# A helical minibinder against an ankyrin repeat protein

A lysine near the start of the target's chain is the most distinctive residue of this site: the binder's backbone hydrogen-bonds to it, while leucine side chains lie against it. The target is an ankyrin repeat domain-containing protein from Bacteroidota, possibly just one domain of it, and the minibinder has 94 residues.

Target sequence: MLQYPPKILMAFGETFEDNEKIQNWLLKNGYPELAALSSAIRGSEEAVKWLIANRFPHLAVLDGAIDNDPKAYAWLKKNDMDFLITFAEACNNKLPALKLLAENKLDIFVHLAQKIIKFRDNKTFDYHKIHF

Starting binder: SAAALARIREFRERVQGNEFEDVDEERDFIREVVRLVAEARSDEALEGLFDLLADVHEISTLALIFDGLFGQDEDATIRLLDAKGLEVLFAEPS

Folding the sequences together gives this model.
Amino acid sequence: MLQYPPKILMAFGETFEDNEKIQNWLLKNGYPELAALSSAIRGSEEAVKWLIANRFPHLAVLDGAIDNDPKAYAWLKKNDMDFLITFAEACNNKLPALKLLAENKLDIFVHLAQKIIKFRDNKTFDYHKIHF
Amino acid sequence: SAAALARIREFRERVQGNEFEDVDEERDFIREVVRLVAEARSDEALEGLFDLLADVHEISTLALIFDGLFGQDEDATIRLLDAKGLEVLFAEPS
């Protein structure tokens, strides 16, 4: 993920604000793997399969790590993907990971983690609300 | 409106000249620009705000510009992205 332009990553962050049109823009403009990762994080199993089939297994595993799957973390560790481990931990609101990103001037990933946390909190809130 | 365009020009000049004292000043200025663009309700002002994405590299400022653009007119913002988004979003810091 470090290879993407920060402003493209800003656009990826907007996909978590229920913005299907900017997700489609990423798909059409050379970032189909970011569009797929957004769908995967938002719960799409098809998108996870697409990431694996299109040679982005590290992004499919990142989605698993964001979901706190220990096997996903083990895979990232085995493959020396320490940045993706840190980013997944930041997406789970782990303060040391958020601080490490900020201290290394990776503010774009702090921003992305906050967008993903907000998305997941809204999803959890809606589930617990269940139209009472 | 002329007020929104004047503030956009002033912001661009200051960011290009590295004239903001800190992130907080840059962020406060862009909040005022976003407010004036929203009040103007003009395609020209919205495009002016969009074009600032090329000059800005501070993440908190970028976030405010994105929120302002999509909050004001999502469809117009997507049309701007379709027309010139790659040029604007790939602009490098000088």

All structures and outcomes here are a structural model's predictions, plausible but unverified by measurement.

The lysine is the target's Lys7. The binder's fourth helix runs across target Met10 and Ala11 and reaches the patch formed by Asp107, Ile108 and His111. Its fifth and sixth helices cover target Lys21, Ile22, Trp25 and Ile8. Each step makes a substitution in the binder and compares the result with the parent sequence, the best design up to that point.

## Around the target's Lys7 and Ile108

Step 1 is V88I. Val88, in the sixth helix, only grazes target Lys7. For the V88I variant, the interface is predicted to bind no differently, so the parent stays. Isoleucine is just as distant from the lysine, and its extra carbon probably finds nothing to fill.

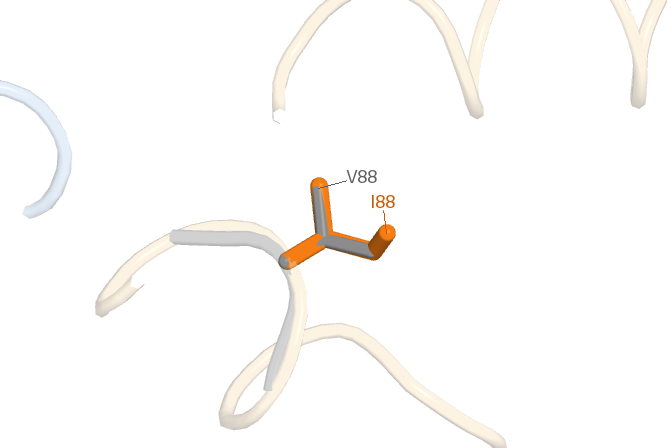
Close-up of V88I, with the old side chain gray and the new one orange; target residues, blue in these views, are too distant to appear here. Throughout, dashed lines are the polar contacts of just the one model drawn; only those that persist from model to model count as bonds in the text.

Step 2 is I59G. Ile59, in the fourth helix, rests against target Asp107, Ile108 and His111. There is reason to expect that I59G makes binding far weaker. Glycine leaves that patch and only brushes target Met10. Binder Ala63 picks up target Met10 and His111, but contacts with target Lys7, Glu14 and Ile22 are lost elsewhere. Removing the side chain likely leaves a gap, and glycine may also loosen the helix.

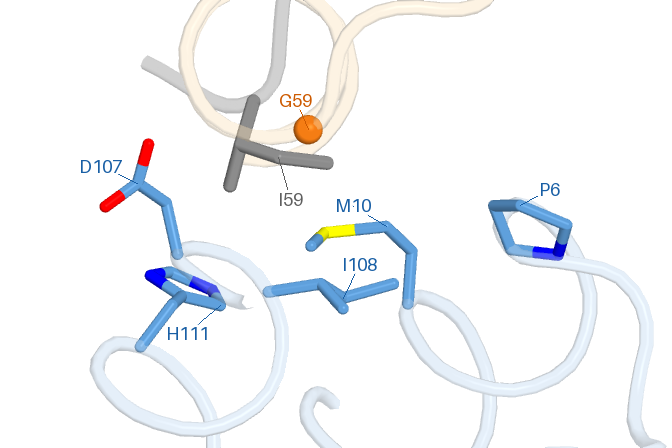
I59G with target Pro6, Met10, Asp107, Ile108 and His111.

Step 3 is V56A. Val56, in a loop, hydrogen-bonds to target Lys7 through its backbone. Relative to the parent sequence, predicted binding is essentially unchanged, and valine stays. Alanine makes the same bond, which presumably has little need of the larger side chain.

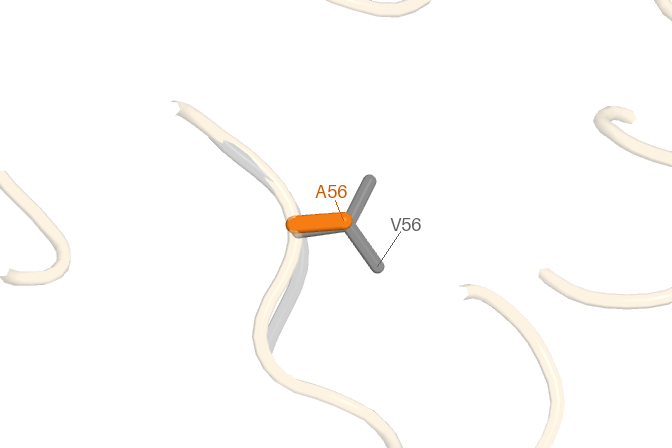
V56A, with no target residue near enough to draw.

Step 4, I59E, replaces the isoleucine that meets target Asp107, Ile108 and His111. For this variant, the modelled interface binds far worse. Glutamate touches target Ile108 and hydrogen-bonds to its backbone, but gives up the other two residues, and binder leucines lose touch with target Ile8 and Ile22. The new bond probably cannot repay the cost of partly burying a negative charge near the target's Asp107.

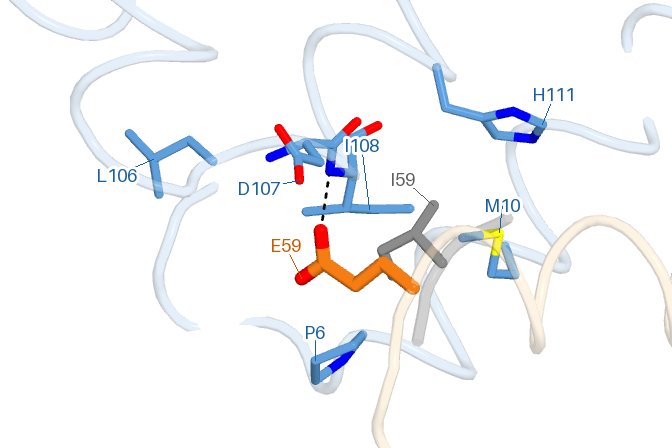
I59E with target Pro6, Met10, Leu106, Asp107, Ile108 and His111.

## The binder's body and the rim of the interface

Step 5 is I30M. Ile30, in the second helix, makes no lasting contact with the target. There is reason to expect that I30M makes binding stronger, and this variant becomes the parent sequence. Methionine does not engage the target either. Elsewhere, an unfavorable approach of binder Glu58 to target Asp107 disappears, as do the Ala54 bond to target Lys7 and the Leu86 contact with target Asn29. These changes do not clearly explain the gain; the flexible methionine may alter how the binder's helices settle together.

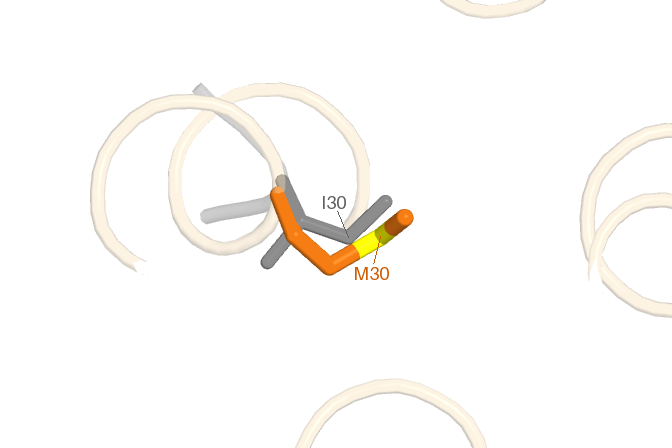
I30M, with no target residue within drawing range.

Step 6 is A91L. Ala91, in the loop after the sixth helix, lightly brushes target Lys7. Relative to the new parent, predicted binding deteriorates, and alanine is retained. Leucine has the same marginal contact, so the interface offers no clear reason for the loss.

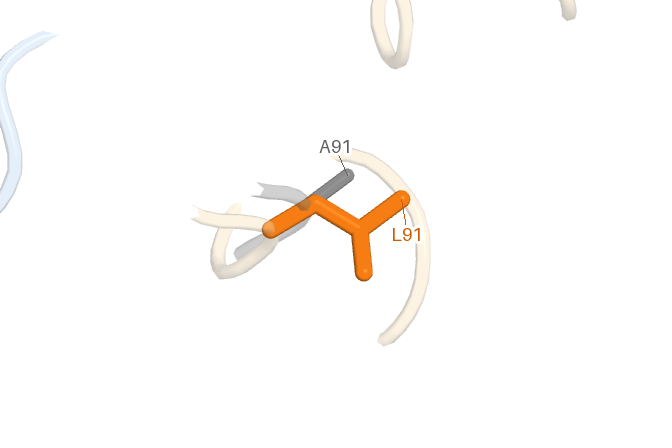
A91L, with no target residue close enough to show.

Step 7 is D43P. Asp43, in the third helix, has no persistent partner on the target. For the D43P variant, the interface is expected to bind much as before, and the parent stands. Proline also stays clear of the target. It often disrupts helices, but this position appears to accommodate it.

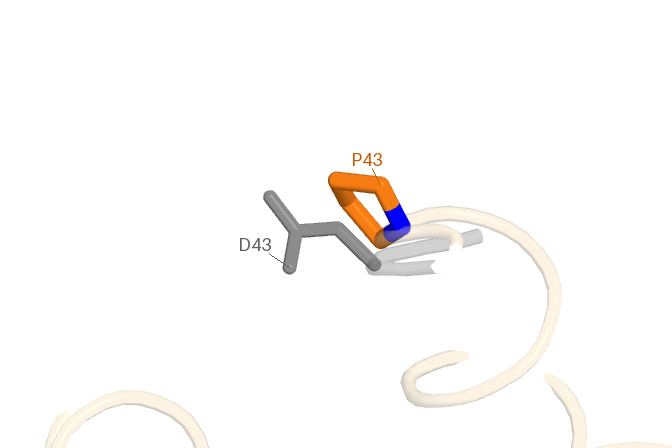
D43P, with no target residue near enough to draw.

## Along the target's helices, from Lys7 to Trp25

Step 8 is I78S. Ile78, in the fifth helix, lies against target Lys21 and Ile22. There is reason to expect that I78S makes binding far weaker. The model can no longer place the binder reliably, so new contacts cannot be described. Small, polar serine probably fails to cover the target's isoleucine and the hydrocarbon stem of its lysine.

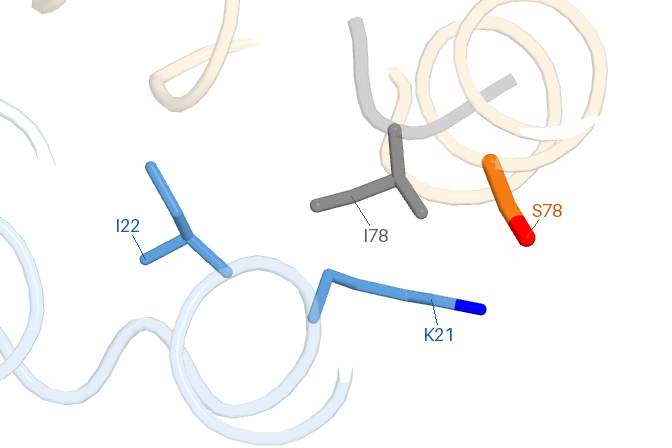
I78S with target Lys21 and Ile22.

Step 9 is L53M. Leu53, in the third helix, makes a backbone hydrogen bond to target Lys7. Relative to the parent sequence, computed binding deteriorates. Methionine keeps that bond, but binder His57 loses the hydrogen bond it makes to Lys7 in the parent, and binder Glu58 again approaches target Asp107. A slight shift in the neighboring loop may be responsible, though similar contact changes also occur in neutral steps.

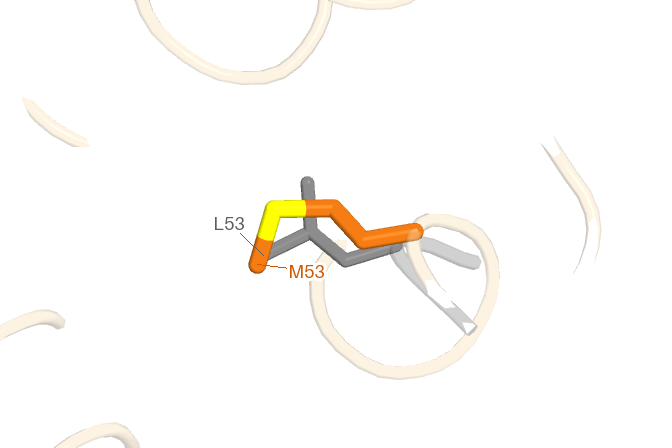
L53M, with no target residue within drawing range.

Step 10 is D67H. In the parent, Asp67 of the fourth helix forms a salt bridge with target Lys115 while lying near the like charge of target Glu14. For the D67H variant, the interface is predicted to bind no differently, and aspartate remains. Histidine engages neither residue consistently, and the binder's His57 bond to target Lys7 also lapses. Losing an attraction and a repulsion together may roughly balance out.

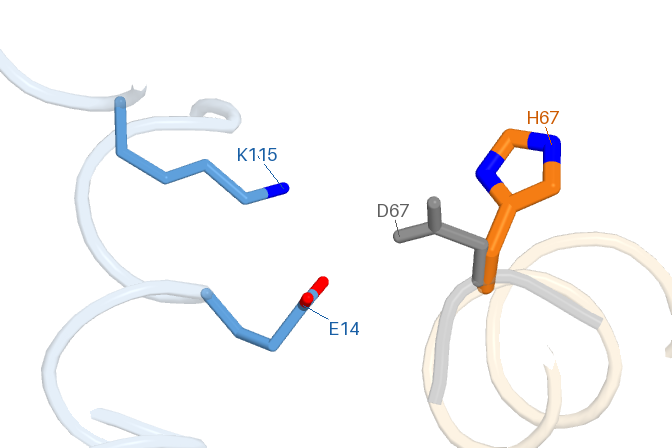
D67H with target Glu14 and Lys115.

Step 11 applies V88I to the parent carrying I30M, where Val88 still only skims target Lys7. The substitution is expected to make binding neither stronger nor weaker, and it is not kept. Isoleucine remains peripheral. Binder Ala91 gains a backbone hydrogen bond to Lys7, apparently to little effect.

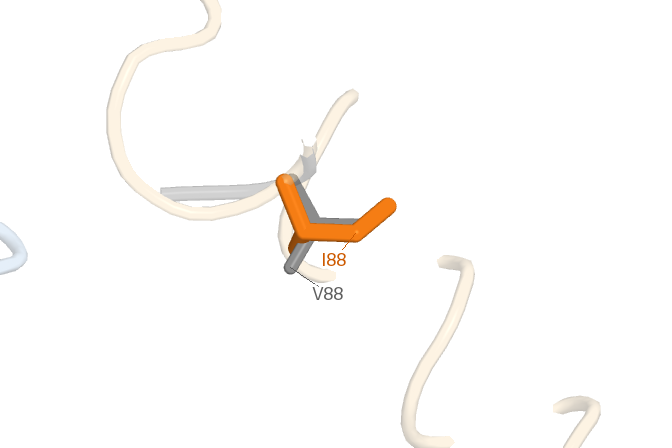
V88I in the I30M background, with no target residue close enough to show.

Step 12 is D82Y. Asp82, in the fifth helix, makes glancing contact with target Trp25 and Lys28. Relative to the parent sequence, predicted binding holds about steady, so the parent is unchanged. Tyrosine settles against Trp25, and binder Ala54 regains its bond to target Lys7, while binder Asp67 loses its salt bridge with target Lys115. The gains and loss may offset each other, or the added ring may simply contribute little.

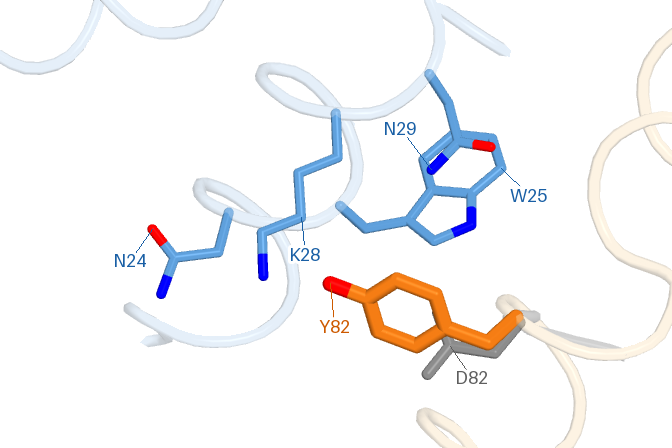
D82Y with target Asn24, Trp25, Lys28 and Asn29.

Step 13 is L81V. Leu81, also in the fifth helix, presses against target Ile22 and Trp25, and its backbone hydrogen-bonds to the tryptophan. For the L81V variant, the modelled interface binds far worse. Valine still touches both residues, but the hydrogen bond is gone. Farther away, binder Ile59 loses target His111 and binder His57 loses target Lys7, although Ala91 gains a backbone bond to that lysine. Valine is shorter than leucine and less suited to a helix, so it probably changes how the binder is seated.

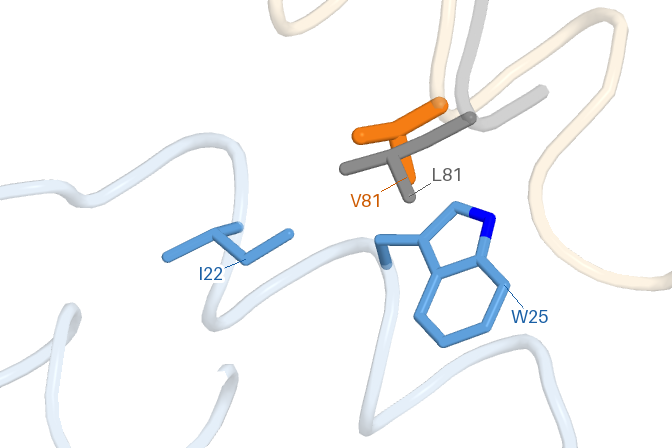
L81V with target Ile22 and Trp25.

## The flanks of the site, near the target's Ile108 and Pro5

Step 14 is I59T, at the isoleucine lying against target Asp107, Ile108 and His111. There is reason to expect that I59T makes binding neither stronger nor weaker, and isoleucine stays. Threonine retains only Asp107, while binder Ala63 comes into contact with target Met10. Unlike glycine and glutamate, threonine shares isoleucine's branching next to the backbone and is uncharged. Those features may matter more than covering the whole patch.

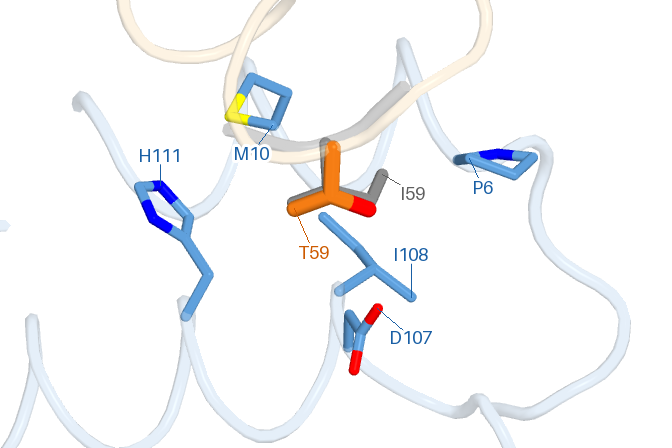
I59T with target Pro6, Met10, Asp107, Ile108 and His111.

Step 15 is V15L. Val15, in the first helix, has no regular contact with the target. Relative to the parent sequence, computed binding stays about level, and valine is kept. Leucine likewise has no target partner, so this conservative exchange probably matters little. The binder's Ala54 bond to target Lys7 returns, as does the approach of its Glu58 to target Asp107.

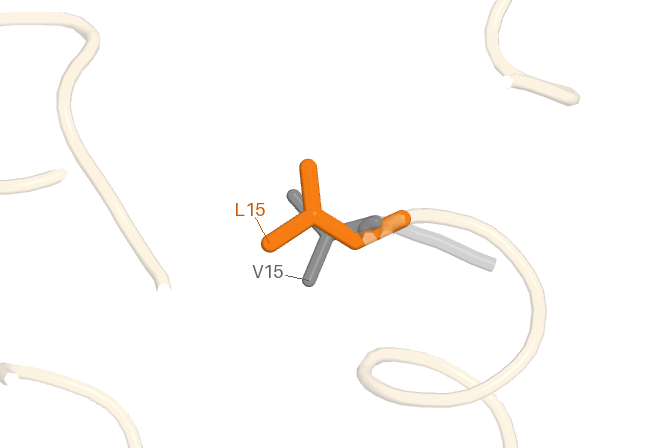
V15L, with no target residue near enough to draw.

Step 16 is F90K. Phe90, in the sixth helix, lies against target Pro5, Ile8 and Tyr31. For the F90K variant, the interface is predicted to bind better, and it becomes the parent sequence. Lysine keeps Pro5 and Ile8 but lets go of Tyr31. Elsewhere, binder Ala54, Ile59 and Leu86 gain contacts with target Lys7, Met10 and Asn29 respectively, while the binder's Asp67 salt bridge is lost. Lysine's hydrocarbon stem can plausibly supply the nonpolar contact while its charged tip stays in water, and removing the ring may let the binder settle more closely.

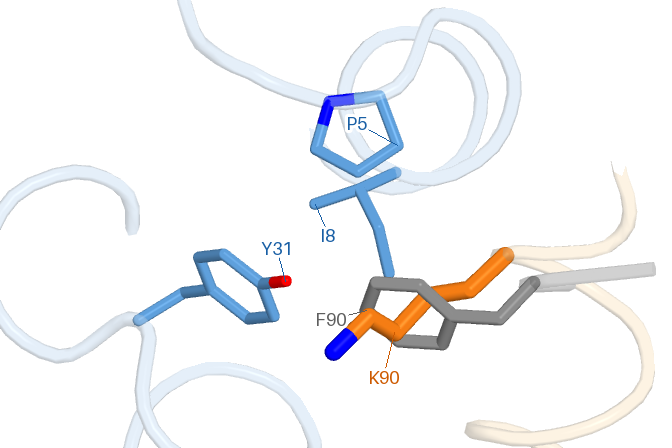
F90K with target Pro5, Ile8 and Tyr31.

Step 17 makes I59G in the I30M+F90K parent, where Ile59 touches target Met10 as well as Asp107, Ile108 and His111. There is reason to expect that it makes binding far weaker. Glycine only skims Met10 and Ile108. No other contacts change this time, which supports the inference that the damage arises at position 59 itself.

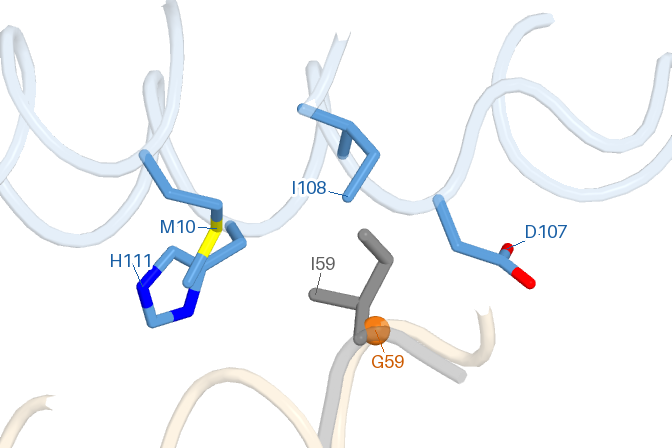
I59G with target Met10, Asp107, Ile108 and His111.

Step 18 is V88L, at the valine that just reaches target Lys7. Relative to the parent sequence, predicted binding is about the same, and valine remains. Leucine comes no closer, suggesting that this position is indifferent among similar aliphatic residues. The contacts gained elsewhere with F90K disappear and the salt bridge returns, so those contacts alone are unlikely to explain the benefit of F90K.

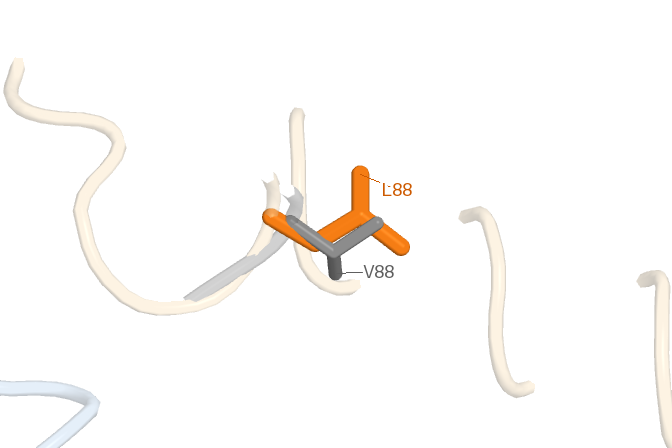
V88L, with no target residue within drawing range.

Step 19 is R35A. Arg35, in the second helix, forms no stable contact with the target. For the R35A variant, the interface is expected to bind no differently, and the parent stands. Alanine makes no contact either, and the lost charge seems unimportant here.

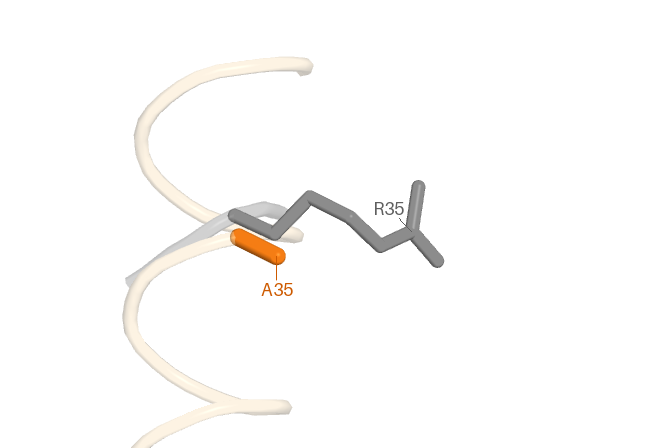
R35A, with no target residue close enough to show.

## The interface as a whole

The best design is I30M+F90K. It is predicted to bind far better than the starting binder, and its interface is modelled with confidence.

Final binder: SAAALARIREFRERVQGNEFEDVDEERDFMREVVRLVAEARSDEALEGLFDLLADVHEISTLALIFDGLFGQDEDATIRLLDAKGLEVLKAEPS

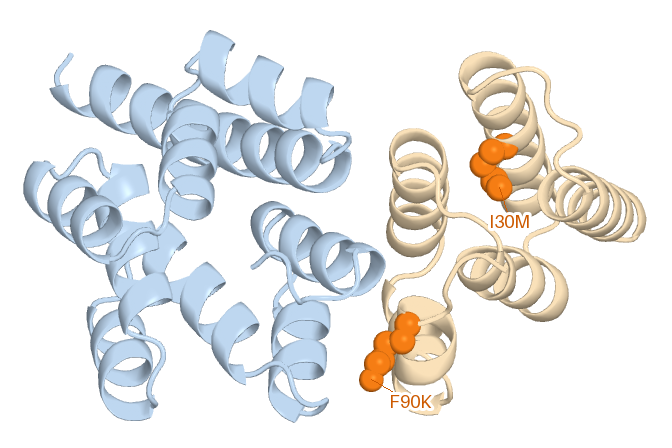
The final complex, with the target pale blue, the binder pale orange and the side chains that differ from the start as orange spheres.

The predictions favor a binder that covers the target's Lys21, Ile22 and Trp25 with large aliphatic side chains: isoleucine at binder position 78 and leucine at 81. At position 59, facing target Asp107 and Ile108, they favor a branched, uncharged residue, either isoleucine or threonine. Binder Leu62, Phe66, Phe70, Leu86 and Leu89 complete the modelled nonpolar face, although their importance is untested.

Target Lys7 is held largely by the binder's backbone. Nearby, the predictions prefer leucine to methionine at binder position 53 and alanine to leucine at 91. They also prefer lysine to phenylalanine at 90, beside target Pro5 and Ile8, and methionine to isoleucine at 30, away from the interface.

The substitutions most to avoid are glycine or glutamate at 59, serine at 78 and valine at 81. Extra bulk at peripheral positions 82 and 88 brings no predicted gain, even when it adds a contact.